# Reshaping a nanobody against a DUF2285 protein

Our target is a DUF2285 domain-containing protein from an unclassified Mesorhizobium.

The target sequence: MVSPLPDPEVADEAPSEPYLTPYDNKRVAMYMWLLDAAYDDEDWRVVARTVLHIDPEKEPKRAHRAWETHLARARWILKEGYKFLFPSPTTH

The starting nanobody, numbered sequentially rather than by an antibody scheme: QLQLVESGGGLVQAGGSMRLSCAASRNLPNMLIGWHRQAPGKQRELVAKILRRTPNYADSVKGRFTISRDNTKNTVYLQMNSLKVEDTAVYYCAAVDFSIESSYWGQGTQVTVSS

Computed backbone of the complex, before any changes:
């Protein structure tokens, strides 16, 4: 499985807004990989290197923070953020 | 355009089991897919959803319902065990495509749980 989009640059921290952002929309594939990796209980260092493209040995604090916040964002999207994509609030 | 078709609903006794199917008209590998339900006079509520392999459940069904997908058949299933009268509702399959900010709904299937 490969990302269907060019890998956009990963911010040091994921968004924390209570709504979906353009940053999120461009990184759907990355969020899905993060959820898959968490499901498989993969080491965050491996995930940071392979999914986020941040070297955890050269930049351990940056890699860990990026992994931590982007995984939390993916989980928020699964639990709450998806709701912003359903149609009119007056019909369902 | 994506079409979602639910099947498998019907009448079942409390304590029983039922499996719903949601067949999609095309492959859904990167979409959030789930089941919502609406009882008469109530708002539609989430029951269960799955993104890739990660499921999430409403508290009211946790431990009783299991969502799964078969990508070879473009189908998502909801296995409902230990059914209660309170589970009576029309169940709708829904899919969300984050990359084009679009969502899709099926027509619904009735589930009736009798005491």
């Amino acid at each position: 499985m490969v990302s269907p989009l060019p890998d956009p640059e990963v911010a040091d921290e994921a968004p924390s807004e209570p709504y979906l952002t353009p940053y999120d929309n461009k990184r759907v594939a990355m969020y899905m990989w993060l959820l898959d990796a968490a499901y498989d209980d993969e080491d965050w260092r491996v995930v940071a290197r392979t999914v986020l493209h941040i070297d955890p040995e050269k930049e351990p604090k940056r890699a860990h923070r990026a992994w931590e916040t982007h995984l939390a964002r993916a989980r928020w999207i699964l639990k709450e953020g998806y709701k912003f994509l359903f149609p009119s609030p007056t019909t369902h | 355009q994506l079409q979602l078709v639910e099947s498998g609903g019907g009448l079942v006794q409390a304590g029983g089991s039922m499996r719903l199917s949601c067949a999609a008209s095309r492959n859904l590998p990167n979409m959030l897919i789930g089941w919502h339900r609406q009882a008469p006079g109530k708002q539609r509520e989430l029951v269960a959803k799955i993104l890739r392999r990660t499921p999430n459940y409403a508290d009211s069904v946790k431990g009783r319902f299991t969502i799964s997908r078969d990508n070879t058949k473009n189908t998502v299933y909801l296995q409902m065990n230990s059914l209660k009268v309170e589970d009576t509702a029309v169940y709708y399959c829904a899919a969300v495509d984050f990359s084009i900010e679009s969502s899709y709904w099926g027509q619904g299937t009735q589930v009736t749980v009798s005491s």

Every structure here, and every verdict on binding, is computed rather than measured.

## Round 1

We begin with Arg52Thr + Ser103Thr, which is predicted to be neutral. In CDR2, Arg52 forms a salt bridge with target Asp36 and touches target Met32; threonine reaches only Asp36, with a hydrogen bond. In CDR3, Thr103 stays against target Phe86 but loses serine's hydrogen bond to the target Leu85 backbone, and binder His36, Ala94 and Trp105 leave Phe86. The contacts don't explain why these losses are tolerated. The starting design remains our parent sequence.

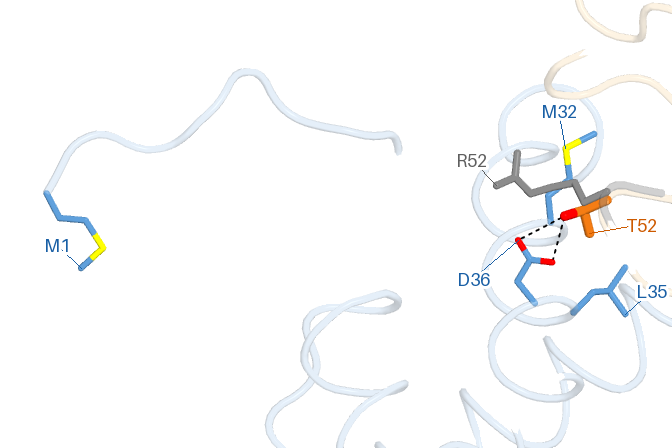
Arg52Thr near target Met32 and Asp36, with the old side chain gray, the new one orange and target residues blue. Here and below, any dashes link polar atoms that lie close in one sampled model; the text goes by what most predictions agree on, which may be fewer bonds.

## Round 2

Arg53Trp is predicted to impair binding. This CDR2 arginine pairs with target Asp36 and Asp40. With tryptophan, the complex cannot be modelled reliably, so we can only infer that this acidic patch prefers a positive partner.

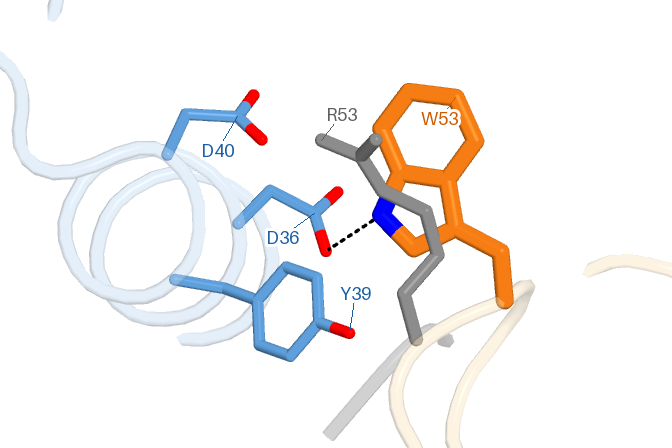
Arg53Trp with target Asp36, Tyr39 and Asp40.

## Round 3

Arg52Lys + Ser103Phe scores below the parent sequence, and its placement is uncertain. Lysine keeps the charge that faced target Asp36, though with different geometry. Phenylalanine removes the hydroxyl near the target Leu85 backbone and adds considerable bulk. Either could be responsible.

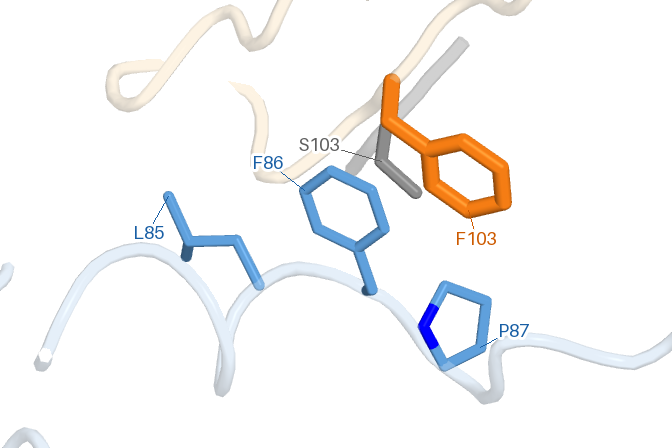
Ser103Phe with target Leu85, Phe86 and Pro87.

## Round 4

Next comes Leu32Asn + Lys49Glu, predicted to be damaging. Leu32 in CDR1 and Lys49 in CDR2 both lean on target Tyr82, and the lysine also touches target Leu78 and Lys79 and hydrogen-bonds to the Leu78 backbone. No dependable structure emerges, but asparagine offers less hydrophobic surface, and glutamate's side chain cannot donate that bond.

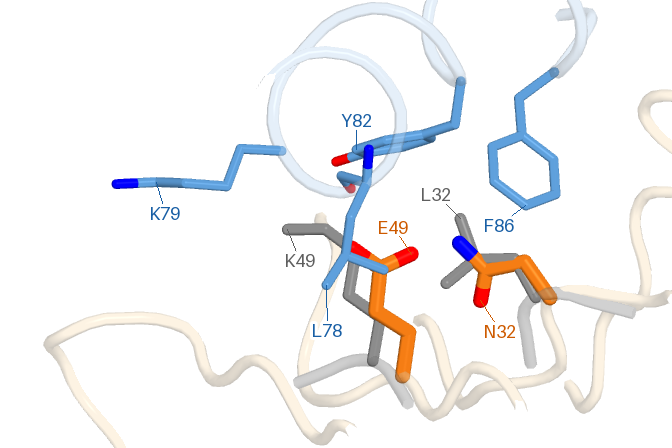
Leu32Asn + Lys49Glu with target Leu78, Lys79, Tyr82 and Phe86.

## Round 5

Thr54Ile + Asp97Phe is predicted to be deleterious. In the parent sequence, CDR2's Thr54 rests on target Leu78, while CDR3's Asp97 only grazes target Leu85. More hydrophobic bulk beside leucines sounds reasonable, and without a trustworthy model we cannot say why it fails.

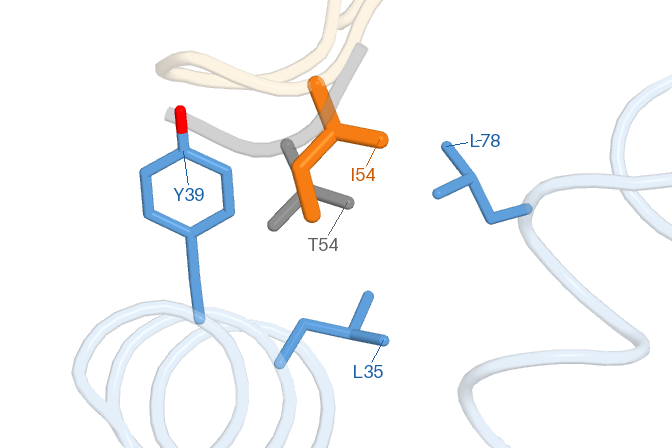
Thr54Ile with target Leu35, Tyr39 and Leu78.

## Round 6

Phe98Leu + Ser103Ile is predicted to be tolerated. Phe98, in CDR3, sits among target Leu20, Val28, Ile77, Tyr82 and Leu85. Leucine keeps Val28, Ile77 and Tyr82, and its backbone hydrogen-bonds to target Asn25. Ile103 trades serine's hydrogen bond for packing against Leu85, while binder Asn56 leaves target Leu78. A smaller hydrophobic residue apparently serves at 98 in this pairing, but with no gain we keep the parent sequence.

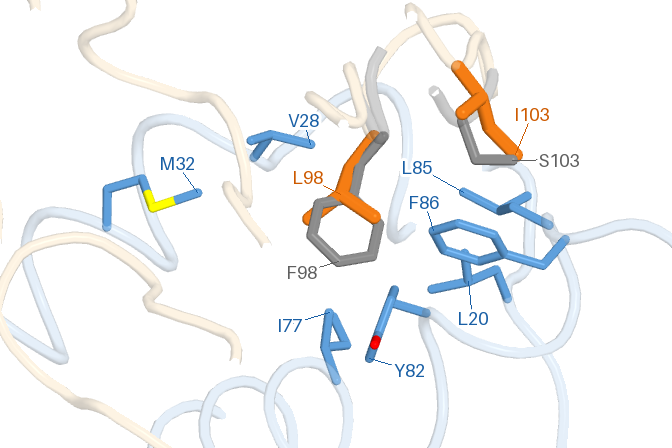
Phe98Leu + Ser103Ile with target Val28, Ile77, Tyr82, Leu85 and Phe86.

## Round 7

Arg52Met + Arg53Asn is predicted to impair binding. Both CDR2 charges facing target Asp36 and Asp40 disappear, and the binder finds no convincing position. Since round 1 tolerates an uncharged residue at 52, suspicion leans toward 53.

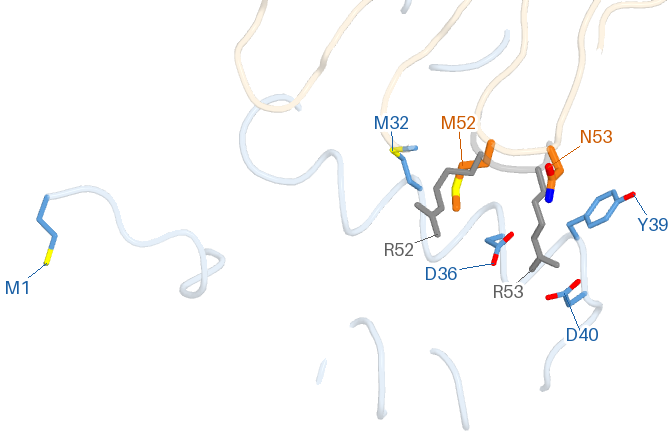
Arg52Met + Arg53Asn with target Met32, Asp36, Tyr39 and Asp40.

## Round 8

With Leu32Ile + Arg53Asn, the design scores below the parent sequence. Isoleucine changes the shape presented to target Tyr82, and asparagine cannot form arginine's salt bridges. The new contacts are uncertain, though the result again fits a need for charge at 53.

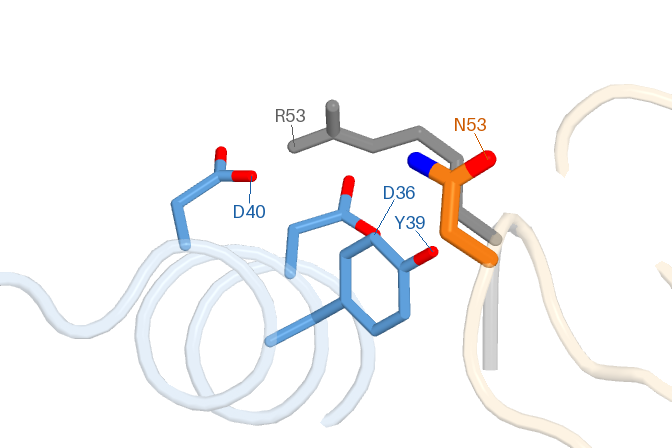
Arg53Asn with target Asp36, Tyr39 and Asp40.

## Round 9

Glu101Gln is predicted to improve binding. This CDR3 glutamate hydrogen-bonds to target Asn25 and touches target Leu85. Glutamine keeps only the Leu85 contact, and binder Asn56 slips off target Leu78, so contacts don't explain the gain. Perhaps a neutral amide is easier to bury beside leucine. We carry it forward.

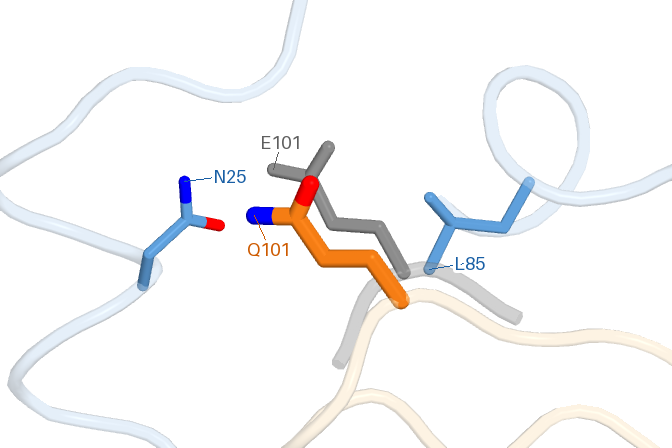
Glu101Gln with target Asn25 and Leu85.

## Round 10

Now take Ser99Phe, which is predicted to be advantageous. Serine at this CDR3 position makes no lasting contact, whereas phenylalanine lies across Val28, Ala29 and Met32 on a target helix. Covering that hydrophobic surface plausibly outweighs the lost contact between binder Leu51 and target Leu35. Phe99 joins the parent sequence.

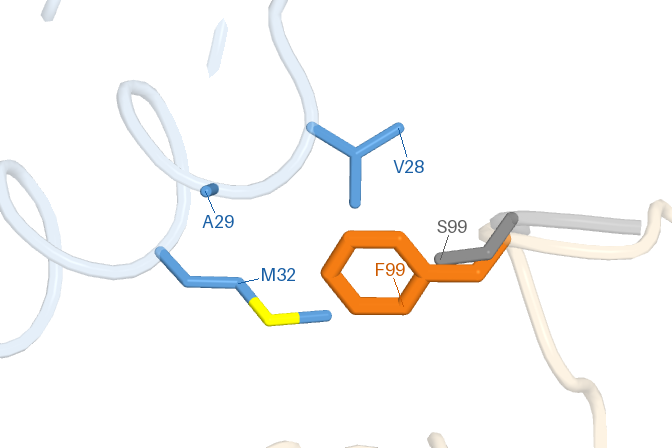
Ser99Phe with target Val28, Ala29 and Met32.

## Round 11

Arg53Tyr + Phe98Val scores far below the parent sequence. By now Arg53 lies against target Tyr39 and pairs with target Asp40. Tyrosine lacks that charge, and valine may be too short to fill the space among target Val28, Ile77, Tyr82 and Leu85. The model is too uncertain to confirm either idea.

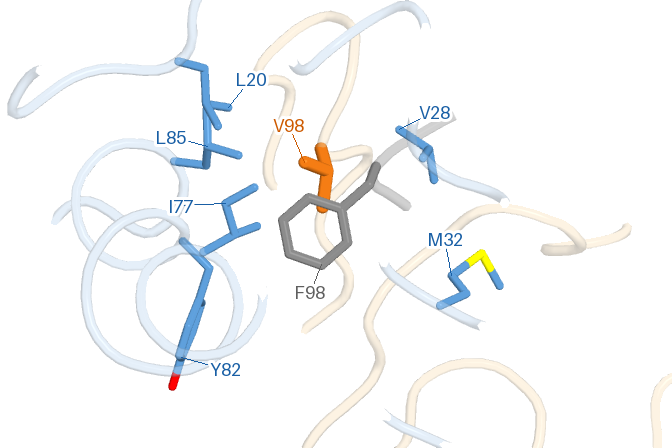
Phe98Val with target Val28, Ile77, Tyr82 and Leu85.

## Round 12

Asn30Asp + Asn56Asp is predicted to be beneficial. In CDR1, residue 30 touches target Met32 before and after. In CDR2, Asn56 hardly reaches target Lys79, but aspartate settles against it and forms a salt bridge. That charge pair is the likely explanation, although neither replacement is tested alone. We keep both.

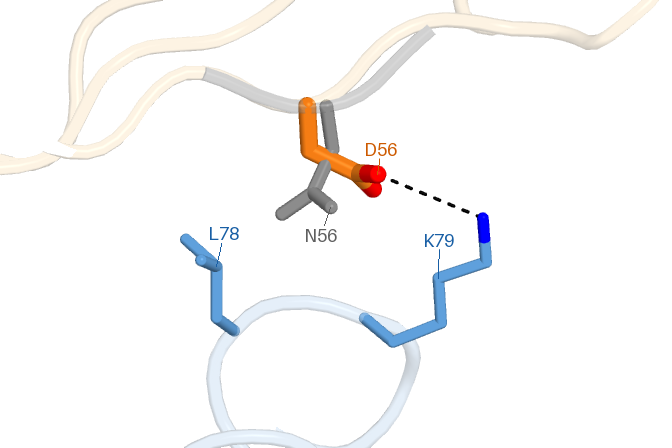
Asn56Asp with target Leu78 and Lys79.

## Round 13

Lys49Phe is predicted to be severely damaging. Lysine lies along target Leu78 and Tyr82; phenylalanine retains only Tyr82, although binder Leu32 picks up Leu78. This spot seems to suit a flexible chain with a charged tip better than a rigid ring.

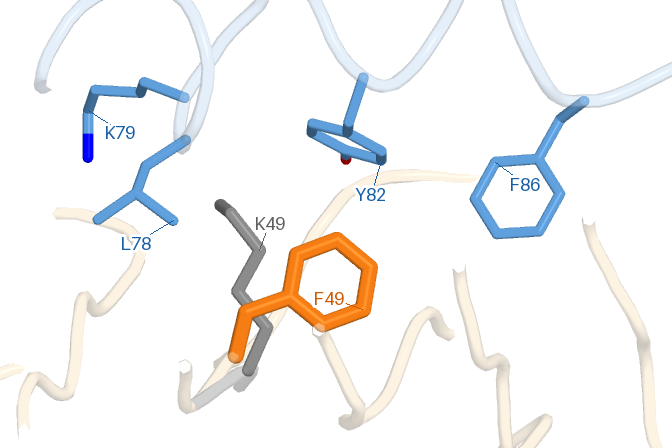
Lys49Phe with target Leu78, Lys79, Tyr82 and Phe86.

## Round 14

Val96Thr is predicted to impair binding. This CDR3 valine contacts target Leu85 and Phe86, and threonine keeps only Phe86. Notice how the effect spreads: binder Ala94 and Trp105 lose Phe86, and binder Ser103 loses its bond to the Leu85 backbone. A hydroxyl in place of a methyl probably unsettles this hydrophobic cluster.

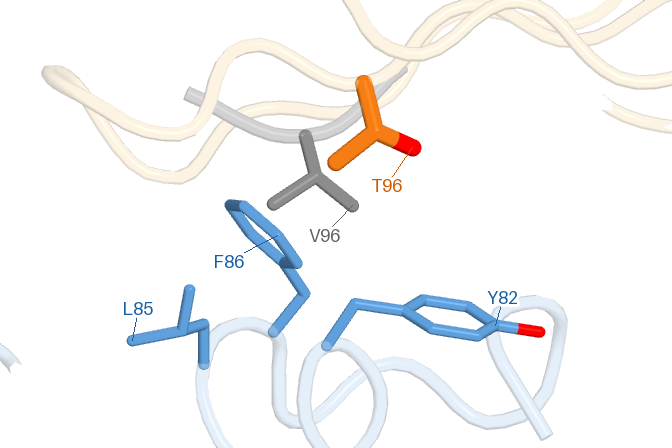
Val96Thr with target Tyr82, Leu85 and Phe86.

## Round 15

Asp30Gly + Arg52Trp is predicted to be strongly deleterious. Glycine all but loses target Met32. Tryptophan touches target Met1, Met32 and Trp33 but gives up the salt bridge to target Asp36, which binder Arg53 takes over. The new contacts evidently don't compensate; the cost could lie in a looser CDR1, a bulky ring beside Asp36, or both.

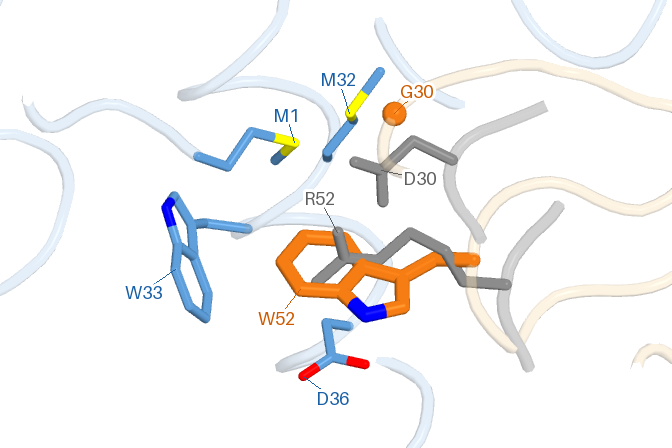
Asp30Gly + Arg52Trp with target Met1, Met32, Trp33 and Asp36.

## Round 16

Leu28Ile + Ile33Val scores above the parent sequence. Neither CDR1 position touches the target consistently, before or after, so contacts offer no explanation. The replacements may adjust the loop's own packing. Both go forward.

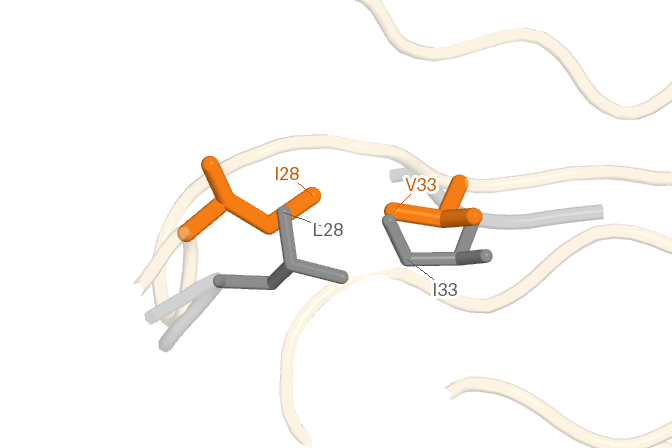
Leu28Ile + Ile33Val, with no target residue near enough to draw.

## Round 17

Phe98Arg + Phe99Arg is predicted to impair binding greatly. Together these CDR3 rings cover target Val28, Ala29, Met32, Ile77, Tyr82 and Leu85. With arginines, no credible complex emerges, presumably because burying charges on this largely nonpolar surface is costly.

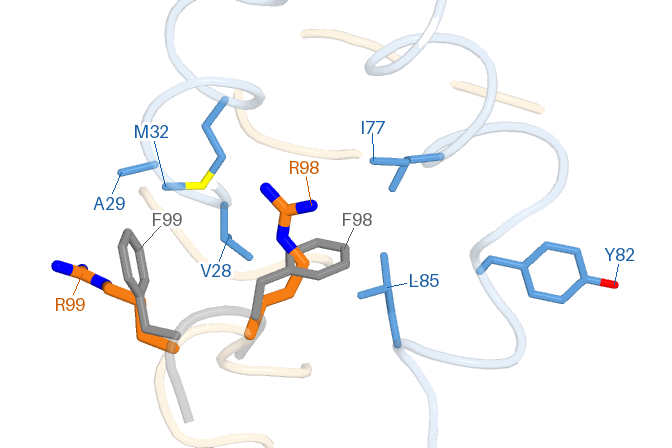
Phe98Arg + Phe99Arg with target Val28, Ala29, Met32, Ile77, Tyr82 and Leu85.

## What this target wants

Our best design comes from round 16 and carries Leu28Ile + Asn30Asp + Ile33Val + Asn56Asp + Ser99Phe + Glu101Gln. It scores far above the start, with a confidently modelled interface.

Its sequence: QLQLVESGGGLVQAGGSMRLSCAASRNIPDMLVGWHRQAPGKQRELVAKILRRTPDYADSVKGRFTISRDNTKNTVYLQMNSLKVEDTAVYYCAAVDFFIQSSYWGQGTQVTVSS

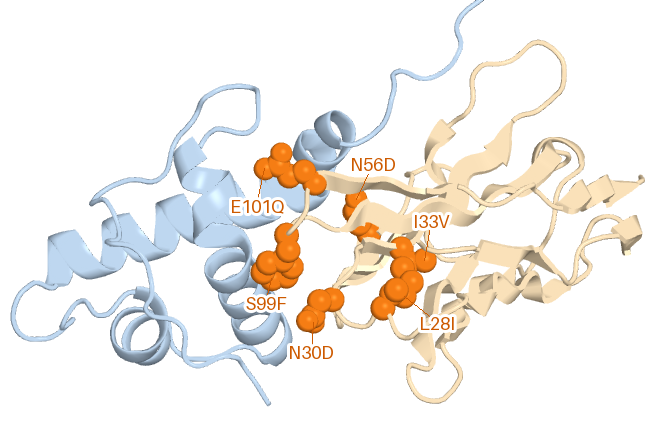
The final complex, with the target pale blue, the binder pale orange and side chains that differ from the start as orange spheres.

First, the predictions favor a hydrophobic CDR3. Val96 meets target Leu85 and Phe86, Phe98 sits among target Val28, Ile77 and Tyr82, and Phe99 covers the target helix around Ala29. Leucine appears acceptable at 98, and glutamine is preferred to glutamate at 101.

Second, they favor complementary charges in CDR2: Arg53 toward target Asp36 and Asp40, and probably Asp56 toward target Lys79. Position 52 accepts arginine or, in the pairing tried, a hydrogen-bonding threonine. Lysine is favored at 49, along target Leu78 and Tyr82.

Finally, they argue against a polar residue at 96, arginines at 98 and 99, and losing the charge at 53. An added aromatic ring is predicted to help where it covers exposed hydrophobic surface, as at 99, and to hurt where it displaces a well-placed lysine or arginine, as at 49 and 53.